# A nanobody against an MmcQ/YjbR family DNA-binding protein

The nanobody covered a largely aromatic, loop-rich surface on its target, an MmcQ/YjbR family DNA-binding protein from a Chloroflexota bacterium. All structures and binding outcomes here were computed, and none was checked by experiment.

Target sequence: MPEFTHDPEMEPVLDNLMAGMPHVTKGKMFGYPGYKVNGKLAVGLFDVGLTAKVGAEKAQEVIGQPGVQAFEPMPGRVWKDWVHIVEDNLDDYAKHRALYEFAVQYVAENG

Starting nanobody (VHH): QVQLVESGGGLVQAGGSLRLSCAASGITLPIYIMGWYRQAPGKERELVAGIITLSGRPYYADSVKGRFTISRDNAKNTVYLQMNSLKPEDTAVYYCAALLDGSHVELYWGQGTQVTVSS

Residues are numbered sequentially along each chain, without an antibody scheme.

In the starting model, target Phe4 met the binder's second variable loop, CDR2, while target Phe30 lay among binder Ile33, Tyr37, Leu47 and several CDR3 residues. CDR1 and CDR3 shared the target stretch from Pro73 to Trp82. Each mutant was built on the best design so far, called the parent, and compared with it.

## CDR3 and CDR1 around target Met74 and Phe30

Once A98W and D101T were introduced in CDR3, the nanobody became a weaker predicted binder. Binder Ala98 had only grazed target Phe30, whereas Asp101 had rested against target Met74 and Trp79 and formed a salt bridge with Arg77. The mutant could not be placed reliably, so lost charge pairing and added bulk both remained possible causes.

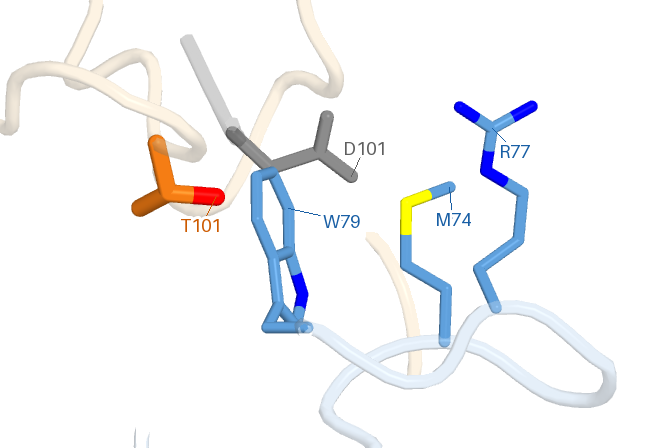
D101T beside target Met74, Arg77 and Trp79, with the old side chain gray, the new one orange and target residues blue. Only one of the repeated predictions is pictured each time, with dashes for its possible hydrogen bonds; the text goes by what most predictions agree on, which may be fewer bonds.

The CDR1 mutant I31L/Y32D was predicted to be strongly affinity-lowering. Binder Tyr32 had lain against target Pro73 and Met74, with Ile31 just reaching Met74. No dependable binding geometry emerged. A short, charged aspartate would plausibly cover those nonpolar side chains poorly, although its effect was not isolated.

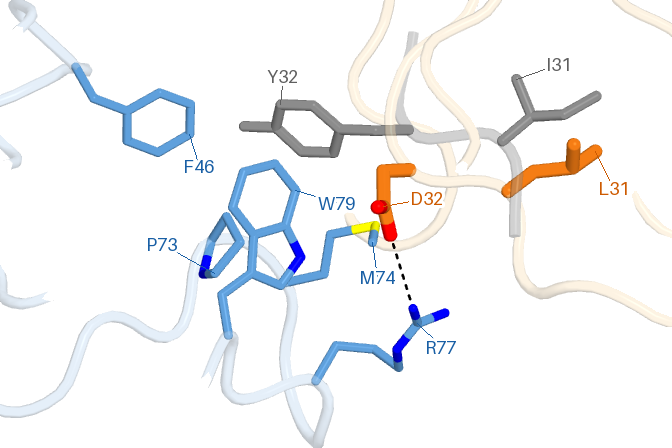
Y32D and I31L with target Phe46, Pro73, Met74, Arg77 and Trp79.

Evaluated I33W, I51M and A98M, one in each CDR. Verdict: a large predicted loss. Binder Ile33 had touched both target Phe4 and Phe30, while Ile51 and Ala98 made only marginal contact. Tryptophan may have been too large for a site shared by two rings, but the modeled complex was too uncertain to tell.

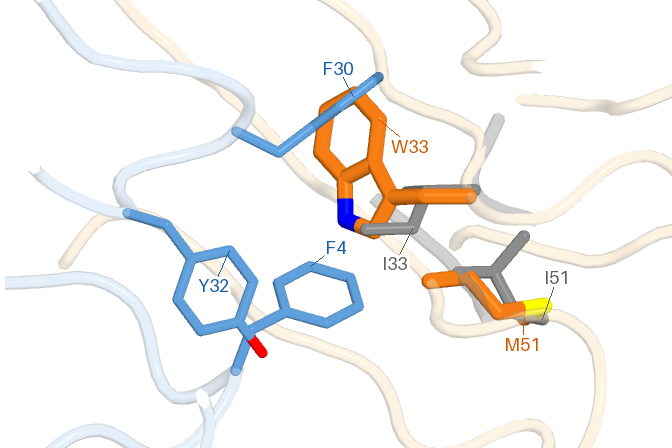
I33W and I51M, overlaid on the parent's pose, with target Phe4, Phe30 and Tyr32.

## CDR2 at the target's N-terminus, CDR3 at Met29

With L29I, I52R and G102T, the nanobody became a tighter predicted binder, and this mutant became the parent. In CDR2, Arg52 kept isoleucine's contact with target Phe4 and added a hydrogen bond to target Tyr32 and a salt bridge to Asp47. Binder position 29 in CDR1 still had no steady contact, and Thr102 in CDR3 only brushed target Trp79. Elsewhere, binder Leu54 gained contact with target Pro75, and Asp101 engaged target Arg77 more fully. Arginine's nonpolar stem and charged tip seemed suited to this mixed patch, though the gain belonged to the three edits together.

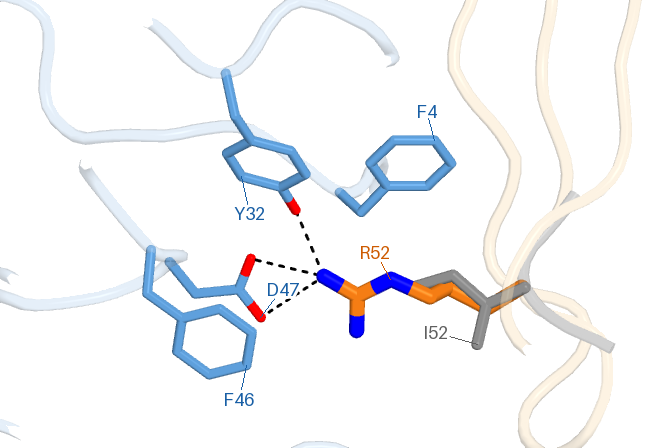
I52R among target Phe4, Tyr32, Phe46 and Asp47.

Mutant Y59I/V105W/L107W was modeled as sharply affinity-lowering. In CDR3, Val105 had contacted target Met29, Leu41, Trp79 and Trp82, but tryptophan kept only Leu41 and Trp82. Binder Trp107 retained target Met29 and Phe30, and Ile59 in CDR2 reached Glu3 as well as Phe4. Binder Arg57, however, lost its hold on target Met1, Pro2 and Glu3, suggesting that the new side chains had shifted the wider fit.

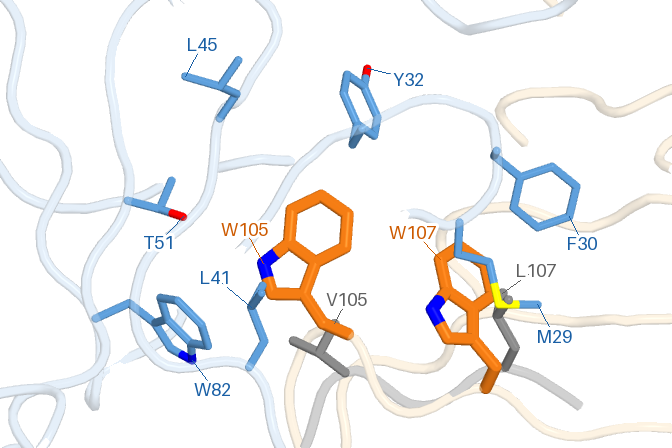
V105W and L107W with target Met29, Phe30, Leu41 and Trp82.

Evaluated I51D and S55V in CDR2. Verdict: a predicted loss. Their faint contacts with target Phe4 and Met1, respectively, disappeared. Binder Arg57 also lost its contact with target Phe4 and its hydrogen bonds to the backbone of Pro2 and Glu3. The edited positions may have mattered mainly by shaping the loop that presented Arg57.

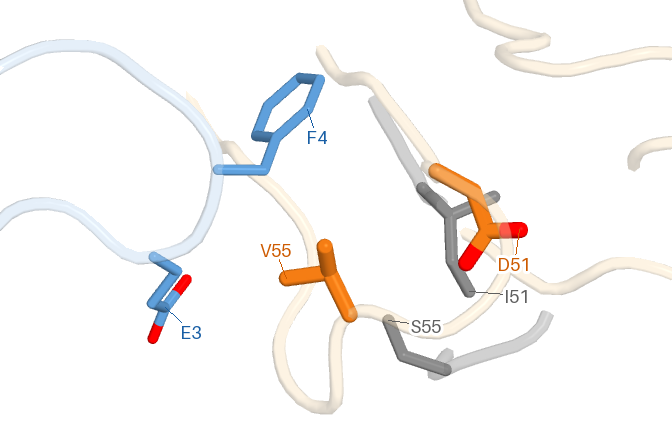
S55V and I51D near target Glu3 and Phe4.

Once G56E and L107W were introduced, predicted binding became much weaker. Gly56 in CDR2 had skimmed target Met1, and Leu107 in CDR3 had sat against target Met29 and Phe30. Without a credible pose, the cause stayed open. Both mutants carrying Trp107 had fared badly, consistent with limited room there, but replacing a flexible glycine could also have strained CDR2.

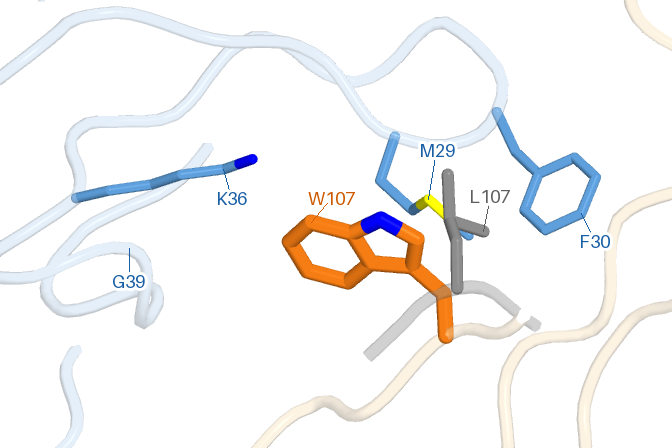
L107W with target Met29, Phe30, Lys36 and Gly39.

Mutant R57T/A98S was predicted to lower affinity. In this parent, Arg57 of CDR2 had touched target Met1 and Phe4, hydrogen-bonded to the backbone of Pro2 and Glu3, and paired with Asp47. The shorter threonine merely leaned on Glu3 and Phe4. Ser98 in CDR3 stayed marginal, while binder Ile33 lost target Phe4 and Asp101 lost its backbone hydrogen bond to target Arg77. Losing arginine's reach and charge was a plausible, unisolated cause.

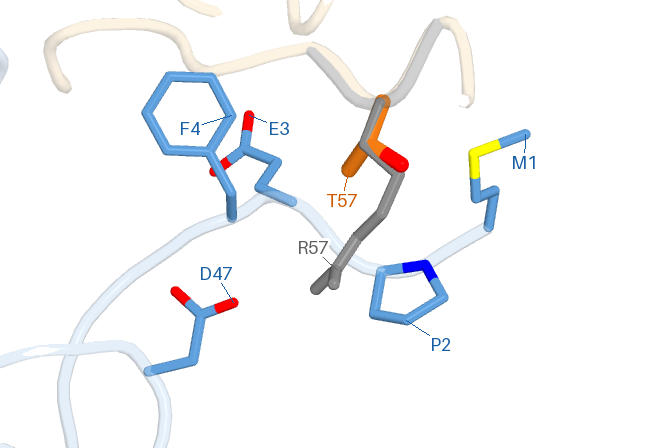
R57T with target Met1, Pro2, Glu3, Phe4 and Asp47.

Evaluated I51N and R52L in CDR2. Verdict: a large predicted loss. The mutant found no trustworthy placement. Leucine could not have reproduced the polar bonds from binder Arg52 to target Tyr32 and Asp47. Ile51 had hardly met the target, so any harm from asparagine probably arose within the binder.

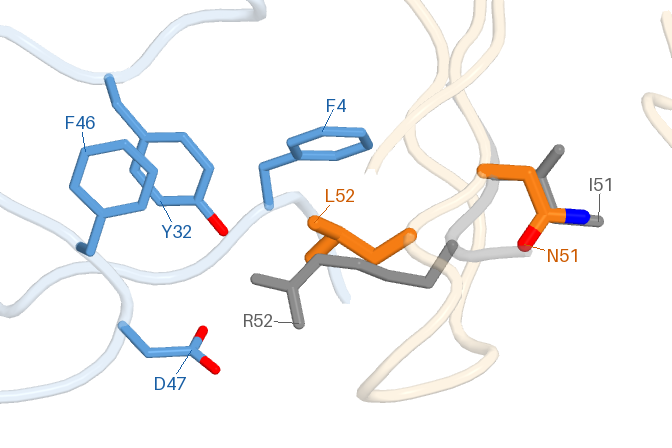
R52L and I51N with target Phe4, Tyr32, Phe46 and Asp47.

## CDR3 beside target Trp79 and Trp82

With V105A and L107I in CDR3, the nanobody became a tighter predicted binder, and both edits were carried forward. Ala105 gave up target Met29 and Leu41 but kept Trp79 and Trp82, while Ile107 held Met29 and Phe30 as leucine had. Binder Ala97, Leu99 and Ser103 picked up contacts with target Phe30, Met29 and Trp79, respectively. The pair may have let CDR3 settle more closely, even though target Arg77 lost its contact with binder Pro30 and its salt bridge to Asp101.

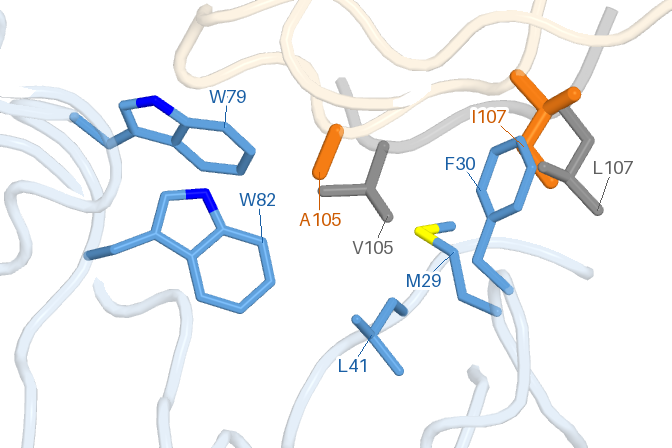
V105A and L107I with target Met29, Phe30, Leu41, Trp79 and Trp82.

Mutant I31W/L99M/D101F was computed to be strongly affinity-lowering. Trp31 in CDR1 remained peripheral, and Met99 in CDR3 kept target Met29 and Phe30. Binder Phe101 spread over target Pro73, Met74, Arg77 and Trp79, but lacked Asp101's hydrogen bonds to Arg77 and Trp79. Binder Tyr32 and Ser103 both lost contact with target Trp79, and Ser103 traded a hydrogen bond to Lys80 for one to Lys53. Extra nonpolar contact apparently did not make up for this rearrangement.

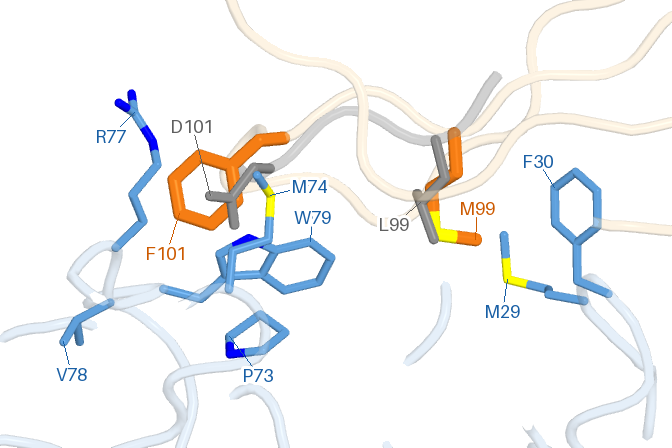
D101F and L99M with target Met29, Phe30, Pro73, Met74, Arg77 and Trp79.

## CDR1 and CDR2 around target Phe4 and Met74

Evaluated M34F and Y59M. Verdict: a predicted gain, and both edits joined the parent. Phe34 in CDR1 only grazed target Phe30, as methionine had, and Met59 in CDR2 took over tyrosine's contact with target Phe4. The salt bridge between binder Asp101 and target Arg77 returned, but contacts at the edited sites did not explain the improvement.

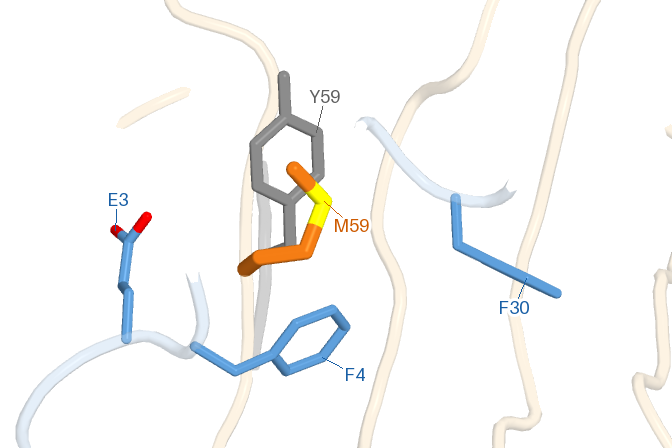
Y59M with target Glu3, Phe4 and Phe30.

Once Y32D and I33K were introduced in CDR1, the nanobody became a far weaker predicted binder. Binder Tyr32 had covered target Pro73, Met74 and Trp79, and Ile33 had spanned Phe4 and Phe30. No reliable complex was obtained. Burying charges against these nonpolar groups would probably be costly, in keeping with the earlier mutant containing Y32D.

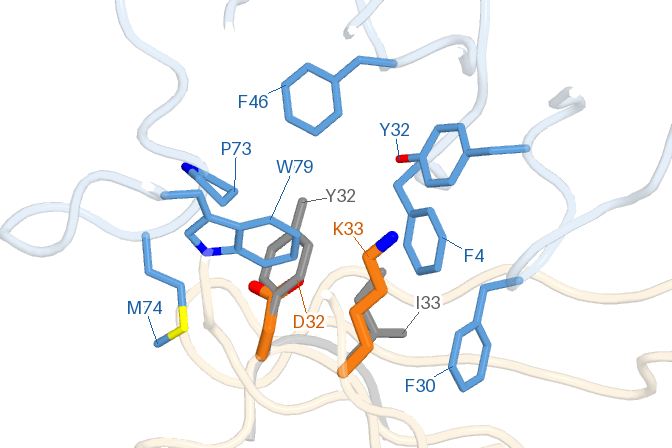
I33K and Y32D, overlaid on the parent's pose, with target Phe4, Phe30, Pro73, Met74 and Trp79.

Mutant P30V/I51V was modeled as strongly affinity-lowering. Val30 in CDR1 made firmer contact with target Met74 than proline had, and Val51 in CDR2 stayed marginal. Elsewhere, binder Tyr60 lost its backbone hydrogen bond to target Glu3, and Ser103 lost those to the backbone of target Lys80 and Asp81, while gaining another to Asp81. Local contacts did not account for so large a loss; altered loop shape was one possibility.

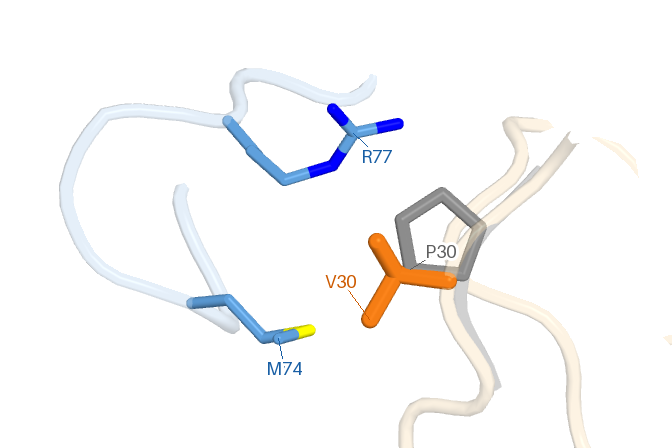
P30V beside target Met74 and Arg77.

Evaluated R52S and P58T in CDR2. Verdict: a large predicted loss. Ser52 still touched target Phe4 but lacked arginine's bonds to target Tyr32 and Asp47. Thr58 kept the backbone pairing with target Phe4 and added one with Pro2, while losing contact with Met1. Binder Arg57 lost target Met1 and its hydrogen bond to Pro2, and Tyr60 lost its bond to Glu3. Either edit could have contributed.

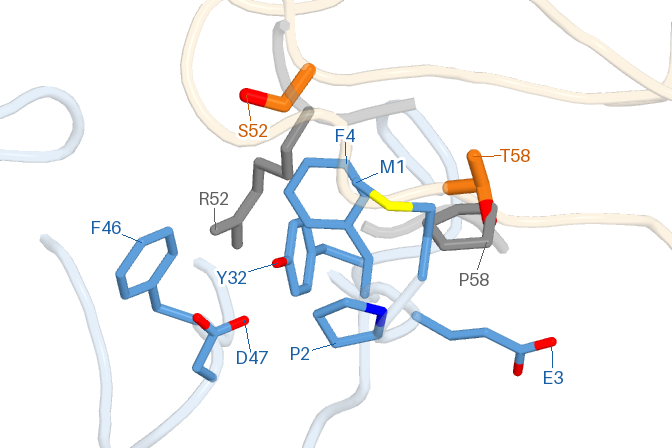
P58T and R52S with target Met1, Pro2, Glu3, Phe4, Tyr32 and Asp47.

With R52I and P58T, predicted binding again became much weaker. Restoring the original isoleucine kept target Phe4 but removed the polar links to target Tyr32 and Asp47, and Thr58 behaved as before. Binder Arg57 paired with target Asp47 while releasing Met1 and Pro2, which apparently did not compensate. Because both mutants shared P58T, neither isolated the cost of losing Arg52.

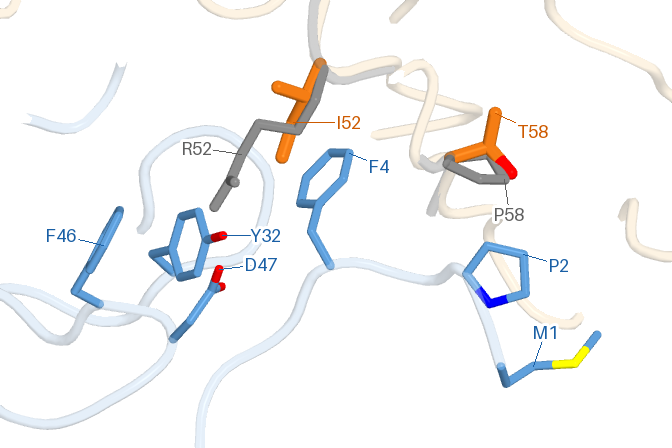
P58T and R52I with target Met1, Pro2, Phe4, Tyr32 and Asp47.

## The whole interface

The best design carried L29I, M34F, I52R, Y59M, G102T, V105A and L107I. It was predicted to bind far better than the start, with a confidently modeled interface.

Final nanobody: QVQLVESGGGLVQAGGSLRLSCAASGITIPIYIFGWYRQAPGKERELVAGIRTLSGRPMYADSVKGRFTISRDNAKNTVYLQMNSLKPEDTAVYYCAALLDTSHAEIYWGQGTQVTVSS

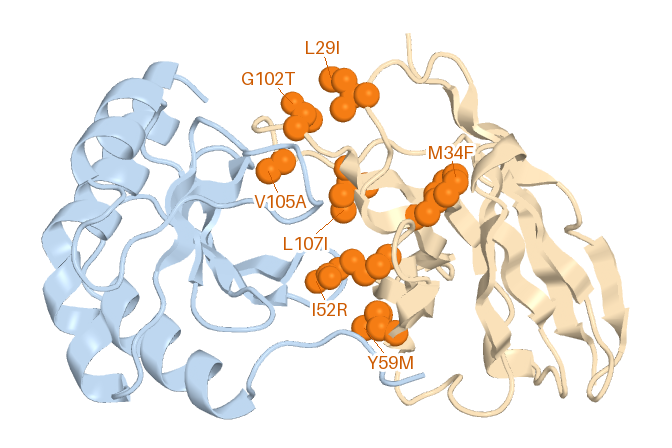
The final complex, with the target pale blue, the binder pale orange and side chains that differ from the start as orange spheres.

The predictions favored nonpolar cover for the target's rings and methionines. Binder Tyr32 supplied an aromatic face for target Pro73, Met74 and Trp79. Binder Ile33 and Met59 met target Phe4, and Ile33, Tyr37, Leu47, Ala97, Leu99 and Ile107 surrounded target Phe30. A small Ala105, introduced together with Ile107, suited target Trp79 and Trp82.

Around these patches, the models favored specific polar partners: long, basic Arg52 for target Tyr32 and Asp47, Arg57 and Pro58 along the target's N-terminal backbone, and compact Asp101 and Ser103 for target Arg77 through Trp82. Binder Lys65 and Glu106 added salt bridges to target Glu3 and Lys40.

The predictions disfavored mutants with charges at binder positions 32 and 33, tryptophan at 33, 105 or 107, or replacements of Ile51, Arg52, Arg57, Pro58, Ala98 or Asp101. Every mutant combined edits, so these preferences for single positions remained inferences.